Client: The target is the type III secretion system chaperone from Prosthecomicrobium hirschii.

Target sequence: MAIEDLVKELGRQMNLPLALDRQRGCRLVFDERWTVDIETAEDREDRVYLTAPIGPVPAGTGAALLREMLSANLYGRGTAGAALALDPVRNAVVVQRILPADRLDFATFQRAIEDLIDAARTWRERFAAGDGTTANAAGADPAAFEASAIRV

Starting nanobody: QVQLVESGGGLVQAGGSLRLSCAASGSLFDFSTVGWYRQAPGKQRELVAVIRGTGRIKYADSVEGRSTISSDNAKNTVYLQLSSLKPEDTAVYYCNAQAGKGILSGPGYEYWGQGTQVTVSS

Computed backbone of the complex, before any changes:
């Protein structure tokens, strides 16, 4: 399916009129200010980019966080097939998955979005638990939640 | 329902610089894009610069190298810095935002500000 059709079908399942914007992207916004961005690029239409935020890079964060992120990326085992990345423009950590657009079906597209949300929720909770002074006093690494945020 | 308010326009000499601001009444995280368009008298509205919620930026060819778009998410404000201004940059500059889609909110819409005039004298 073309990316336009995949986004339209996702909108039908979510009961929202989804479409690509003029910059060939679509941002899904959830009640908790949680986002998933679906994008293609005008000069690279052979790929679909799925991006979800983790959080800002904390000031003074040492190499341990970066090492943990790099380790989690190996074979995609800690990221459900996505990658943790640094967005240098917003100085933030994201999780991103790149799908080949050729013959991408809706089931694969939907599963990739659900997996991305699960990975982002897990890492967001890990960042919150592992950051700084007061948060560490409360923290255990929370169990991953189901991807209920994408349901209609 | 979302309001976008531009400021920072005015009269500037050629070669000068100007910083435009666009304050949003809601969170910038709710938009898939926020950016700037301009319209000179008798011309169609054209893109100047846009920033996606993911941070990806696109500039129109006519201002590339002479403009910088940025955002301050804590203040819900997007900025456009224009430098090396030319008389052909004279236009009304509009802030534009395209909303993201939410499960519990209605359909996302496009929003425009009222515009701010930039006049570049020779």
């Amino acid at each position: 399916m073309a990316i336009e059709d995949l986004v339209k079908e996702l909108g039908r399942q979510m009961n929202l009129p989804l479409a690509l914007d003029r910059q060939r992207g679509c941002r899904l916004v959830f009640d908790e200010r949680w986002t998933v961005d679906i994008e293609t690029a005008e000069d690279r239409e052979d790929r679909v980019y799925l991006t979800a935020p983790i959080g800002p890079v904390p000031a003074g964060t040492g190499a341990a966080l970066l090492r943990e992120m790099l380790s989690a990326n190996l074979y995609g085992r800690g990221t459900a097939g996505a990658a943790l990345a640094l967005d240098p423009v917003r100085n933030a950590v994201v999780v991103q998955r790149i799908l080949p657009a050729d013959r991408l079906d809706f089931a694969t597209f939907q599963r990739a979005i659900e997996d991305l949300i699960d990975a982002a929720r897990t890492w967001r909770e890990r960042f919150a638990a592992g950051d700084g002074t007061t948060a560490n006093a409360a923290g255990a690494d929370p169990a991953a939640f189901e991807a209920s945020a994408i349901r209609v | 329902q979302v309001q976008l308010v531009e400021s920072g326009g005015g009269l500037v000499q050629a070669g000068g610089s100007l910083r435009l601001s666009c304050a949003a009444s809601g969170s910038l995280f709710d938009f898939s894009t926020v950016g700037w368009y301009r319209q000179a008298p008798g011309k169609q509205r054209e893109l100047v610069a846009v920033i996606r919620g993911t941070g990806r930026i696109k500039y129109a060819d006519s201002v590339e190298g002479r403009s910088t778009i940025s955002s301050d998410n804590a203040k819900n404000t997007v900025y456009l810095q224009l430098s090396s201004l030319k008389p052909e940059d004279t236009a009304v500059y509009y802030c534009n935002a395209q909303a993201g889609k939410g499960i519990l909110s209605g359909p996302g819409y496009e929003y425009w500000g009222q515009g701010t005039q930039v006049t570049v004298s020779s």

Consultant: All the structures and outcomes we discuss are computed predictions, and none is a laboratory measurement.

Client: Numbering sequentially along each chain, what happens with the binder replacements R to Y at position 52 and G to F at position 100?

Consultant: They are predicted to be highly damaging. Binder R52 originally forms salt bridges with target D21 and E39, while G100 grazes target R27 and V29. Lost charge or added bulk could be responsible, but the variant has no reliable placement to inspect. The starting design remains our template.

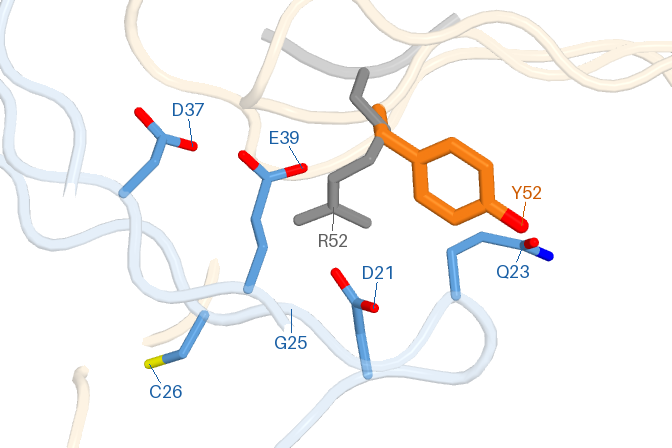
R to Y at position 52, overlaid on the template's pose, with the old side chain gray, the new orange, and target residues including D21 and E39 blue. These views use one predicted model apiece and draw its polar contacts as dashes; the discussion ignores those that don't recur across predictions.

Client: What about T to N at position 33 and E to D at position 110?

Consultant: These are predicted to be tolerated, with no gain, so the template stays. Binder N33 trades packing against target Q23 for a hydrogen bond to D21. The shorter D110 keeps the salt bridge to target R22.

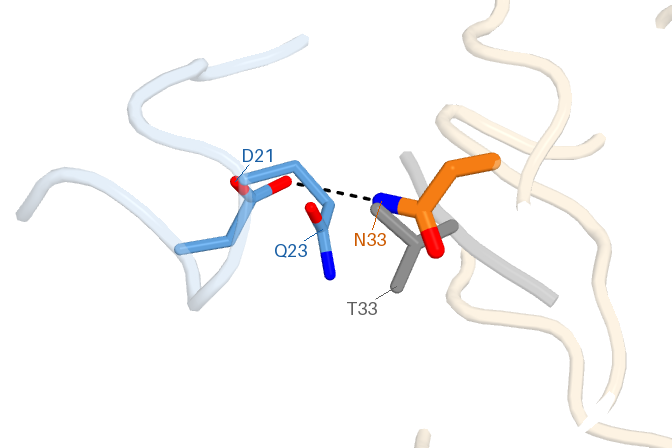
T to N at position 33, beside target D21 and Q23.

Client: And F to S at position 31, V to L at position 50 and E to D at position 110?

Consultant: That variant is predicted to bind far worse. In the template, F31 bonds through its backbone to target R27, and V50 rests against target Q23. The new contacts are uncertain, but D110 is tolerated in the previous variant, which casts suspicion on the other replacements.

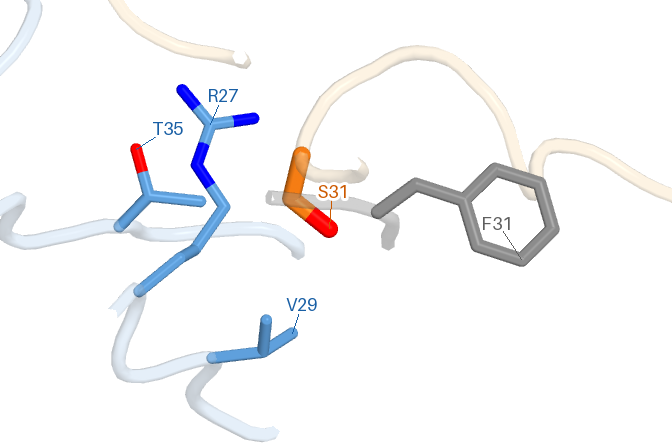
F to S at position 31, overlaid on the template's pose near target R27, V29 and T35.

Client: How about T to V at position 54, I to L at position 57 and K to V at position 101?

Consultant: This comes out far ahead in the prediction and becomes the template. Binder V54 gives up threonine's hydroxyl but bonds to target E39 through its backbone, and adds target D87 to its packing against D37 and T51. Binder L57 settles against target V89, which isoleucine only brushes.

Binder V101 keeps the backbone pairing with target strand residues R27 and V29, and extends its packing from target L18 to L16 and P17. Valine favors strand geometry and plausibly suits this nonpolar patch better than lysine, though no replacement can take the credit alone.

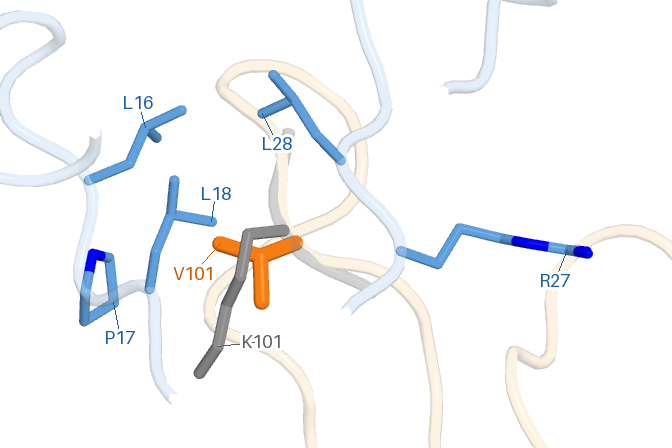
K to V at position 101, among target L16, P17, L18 and R27.

Client: What do S to D at position 32 and L to V at position 57 do?

Consultant: They make the nanobody much less likely to bind, by the model, and leave its placement unresolved. Template S32 hydrogen-bonds to target D21, so aspartate may bring like charges together. Valine may also fall short of target V89.

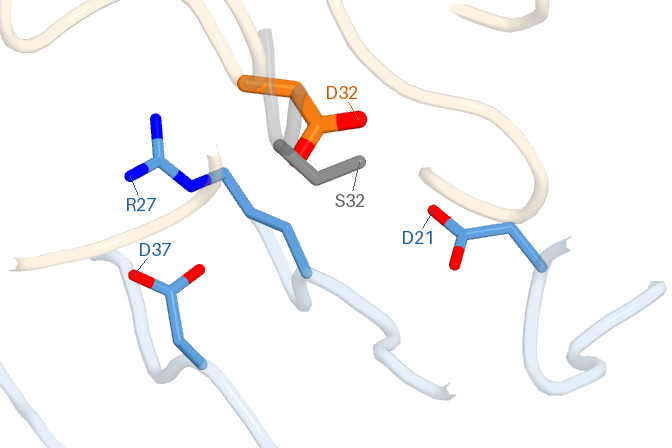
S to D at position 32, near target D21, R27 and D37.

Client: And F to Y at position 31, L to I at position 57 and P to N at position 107?

Consultant: The variant comes out behind in the prediction. Binder Y31 adds a backbone bond to target R90, I57 still meets target V89, and N107 loses proline's faint touch on target P17. These small differences don't clearly explain the decline.

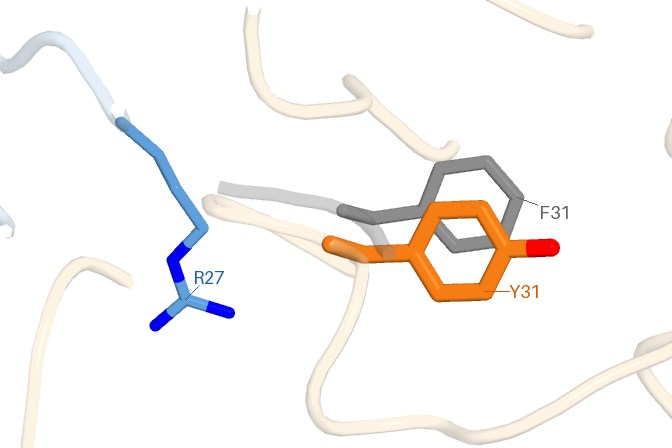
F to Y at position 31, beside target R27.

Client: What about T to H at position 33 with S to F at position 105?

Consultant: The pair is predicted to be harmless but no better, and isn't kept. Binder H33 retains contact with target Q23, adds R22 and hydrogen-bonds to D21. Binder F105 lies against target V29 as serine does, while L104 loses target E32.

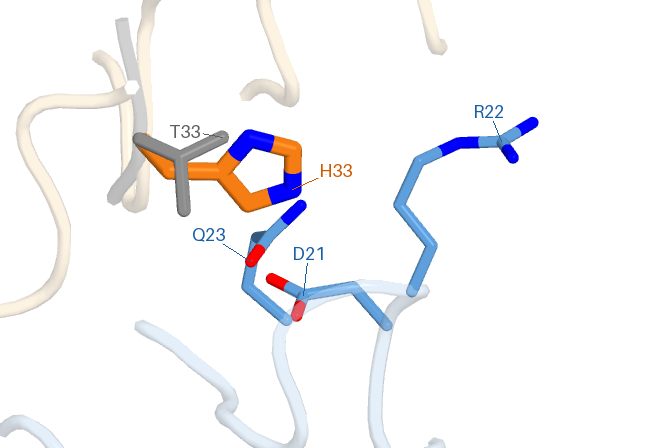
T to H at position 33, with target D21, R22 and Q23.

Client: Suppose we take S to W at position 32 and V to R at position 54?

Consultant: That is predicted to be very harmful, with no dependable bound arrangement. Template S32 sits against target D21 and R27, and V54 against target D37, T51 and D87. Those acids might seem inviting for arginine, but these sites probably lack room for large side chains.

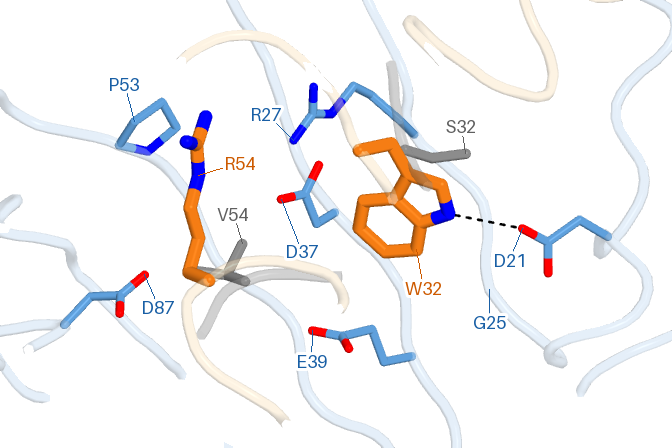
S to W at position 32 and V to R at position 54, near target D21, R27, D37 and D87.

Client: And V to P at position 101 with G to R at position 102?

Consultant: This is predicted to bind much worse. Proline lacks the amide hydrogen that binder V101 can offer when pairing with target R27 and V29. Broken pairing is a reasonable inference, although the new geometry is uncertain.

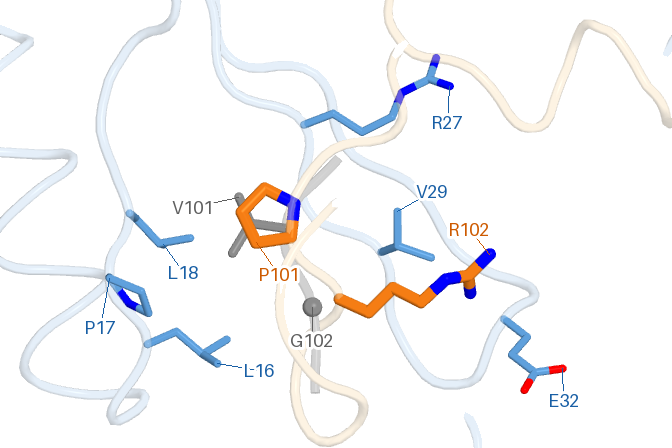
V to P at position 101 and G to R at position 102, near target L18, R27, V29 and E32.

Client: How do I to L at position 51, V to L at position 101 and G to A at position 102 fare?

Consultant: They come out far behind in the prediction, without a credible complex. Template I51 leans on target V89, V101 covers target L16 to L18, and G102 skims target L16 and V29. All the replacements are nonpolar, so shape or backbone freedom may be what suffers.

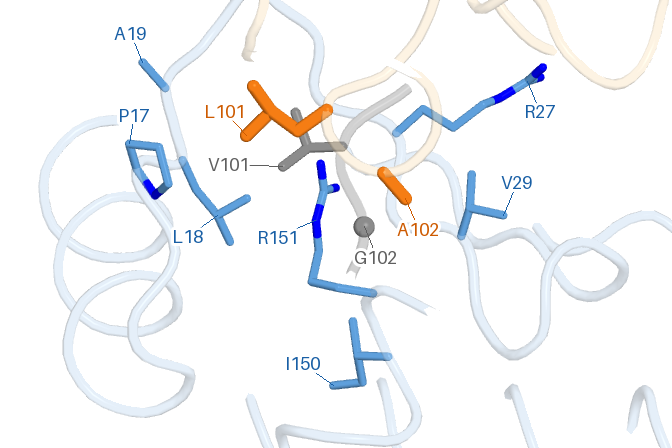
V to L at position 101 and G to A at position 102, near target P17, L18, R27 and V29.

Client: What of R to V at position 56 and I to M at position 103?

Consultant: They are predicted to be damaging. Binder position 56 loses light contacts around target E39 and A41, and M103 loses isoleucine's packing against target L16. The nanobody shifts, and its V54 lets go of target D37 and E39, suggesting that peripheral residues help seat it.

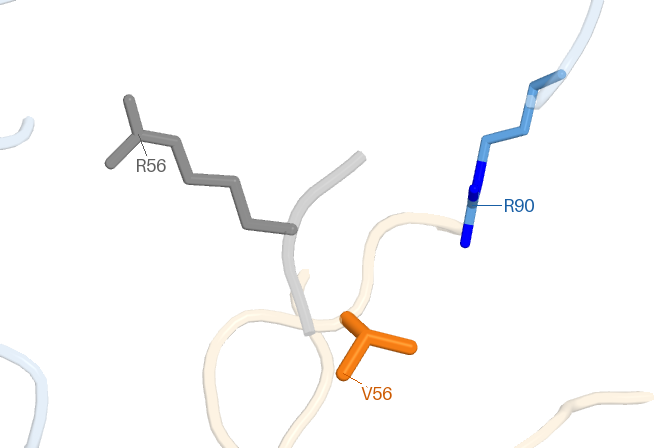
R to V at position 56, with the template overlaid on the new pose and target R90 drawn.

Client: And F to W at position 31, L to F at position 57 and G to R at position 102?

Consultant: The variant is far less likely to bind, by the model. Binder W31 and F57 preserve their respective contacts with target R27 and V89, and R102 gains a salt bridge to target E32. However, binder F29 loses its backbone bond to target R27, and V54 loses target D37 and E39. Those losses may outweigh the new charge pair.

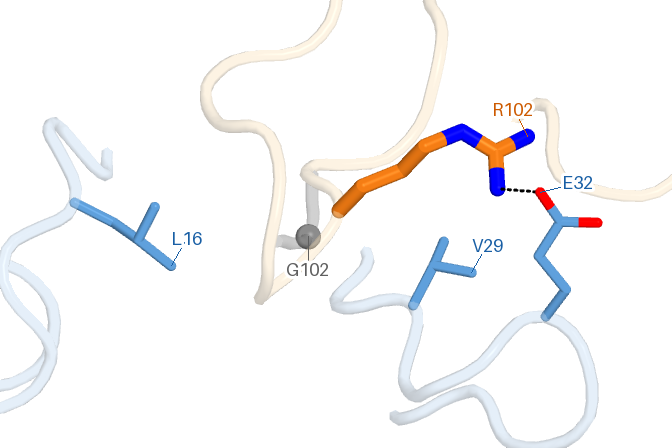
G to R at position 102, with target L16, V29 and E32.

Client: What about F to A at position 31, R to G at position 56 and G to S at position 102?

Consultant: This is predicted to bind worse. Binder A31 keeps the backbone bond to target R27 and S102 changes little locally, but G56 loses arginine's light contacts. Binder V54 again parts from target D37 and E39, and V101 from target P17, which may explain the setback.

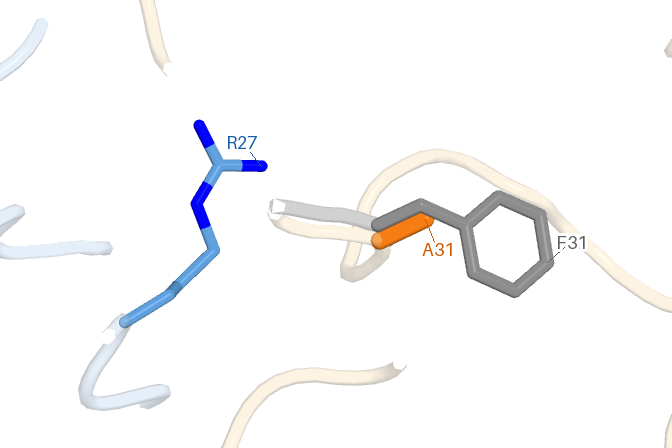
F to A at position 31, beside target R27.

Client: And F to I at position 29, R to E at position 52 and G to E at position 102?

Consultant: Together they are predicted to be severely damaging, leaving no trustworthy placement. Template F29 bonds through its backbone to target R27, and R52 lies against target Q23. The glutamates might be repelled, at position 52 by target D21 and E39, and at 102 by target E32.

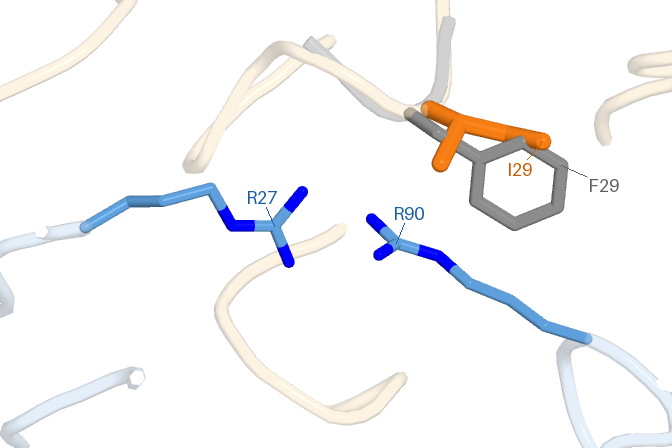
F to I at position 29, overlaid on the template's pose near target R27 and R90.

Client: How about V to I at position 54 and V to S at position 101?

Consultant: That pair comes out far behind in the prediction, its contacts unresolved. Isoleucine may crowd the site by target D37, T51 and D87, while serine offers little nonpolar surface to target L16, P17 and L18. Either could be responsible.

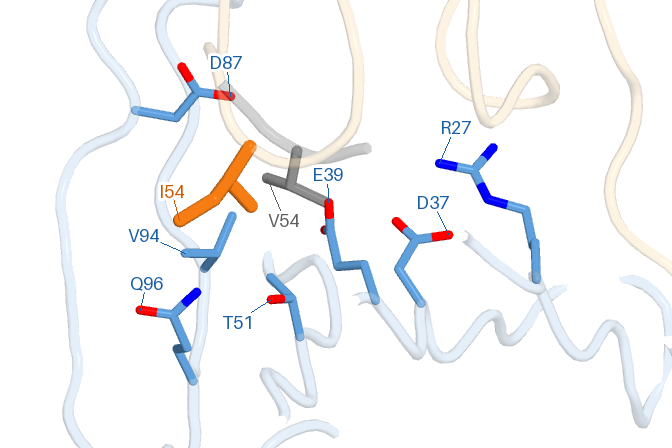
V to I at position 54, among target D37, E39, T51 and D87.

Client: And T to N at position 33 with V to L at position 34?

Consultant: This is predicted to be advantageous and becomes the template. Binder N33 hydrogen-bonds to target D21 while keeping contact with Q23. Binder L34 brushes target R90, where valine makes no lasting contact, and the backbones of binder L28 and S32 gain bonds to that arginine. Earlier variants bond position 33 to target D21 without benefit, so leucine may help arrange the loop, though its effect isn't isolated.

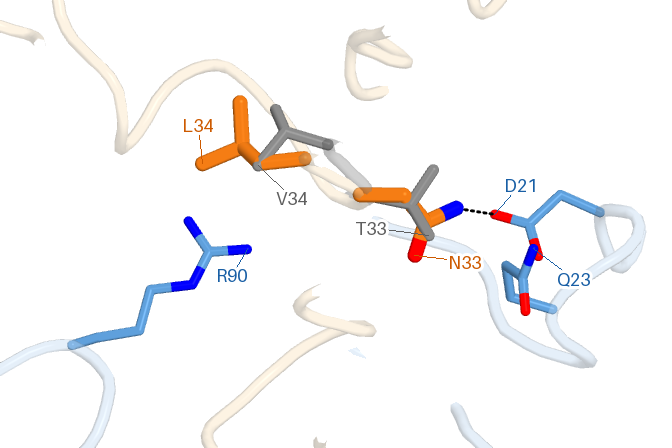
T to N at position 33 and V to L at position 34, with target D21, Q23 and R90.

Client: Which design is best overall?

Consultant: That latest template, which carries N33, L34, V54, L57 and V101. It is predicted to bind far better than the start, with moderate confidence in the interface.

Final sequence: QVQLVESGGGLVQAGGSLRLSCAASGSLFDFSNLGWYRQAPGKQRELVAVIRGVGRLKYADSVEGRSTISSDNAKNTVYLQLSSLKPEDTAVYYCNAQAGVGILSGPGYEYWGQGTQVTVSS

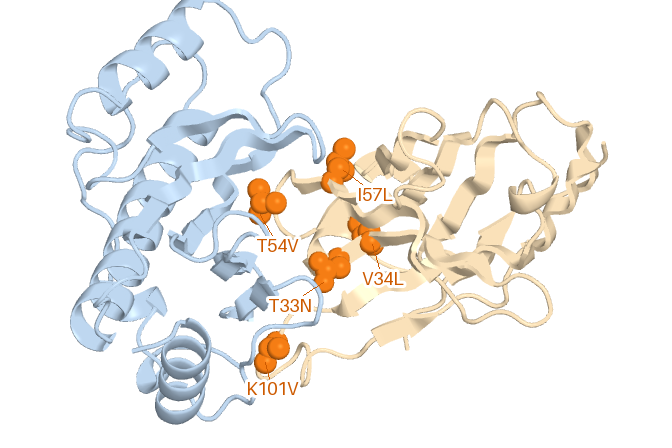
The final complex, with the target pale blue, the binder pale orange and side chains differing from the start as orange spheres.

Client: So what does this target want from a binder?

Consultant: The predictions favor backbone hydrogen bonds supported by closely fitting nonpolar side chains. In CDR3, that means valine at 101, paired with target R27 and V29 and resting against P17 and L18. In CDR2, it means valine at 54 against target D37, T51 and D87, and leucine at 57 against target V89.

In CDR1, they favor a small serine at 32, asparagine at 33 facing target D21 together with leucine at 34, and backbone bonds to target R27 and R90. The best design also retains binder R52, along with salt bridges from K58 to target E42 and from E110 to target R22.

They disfavor acids at binder positions 32 and 52, extra bulk at 32 and 54, and replacing R56, V101 or G102, though each warning rests on variants with several replacements made together.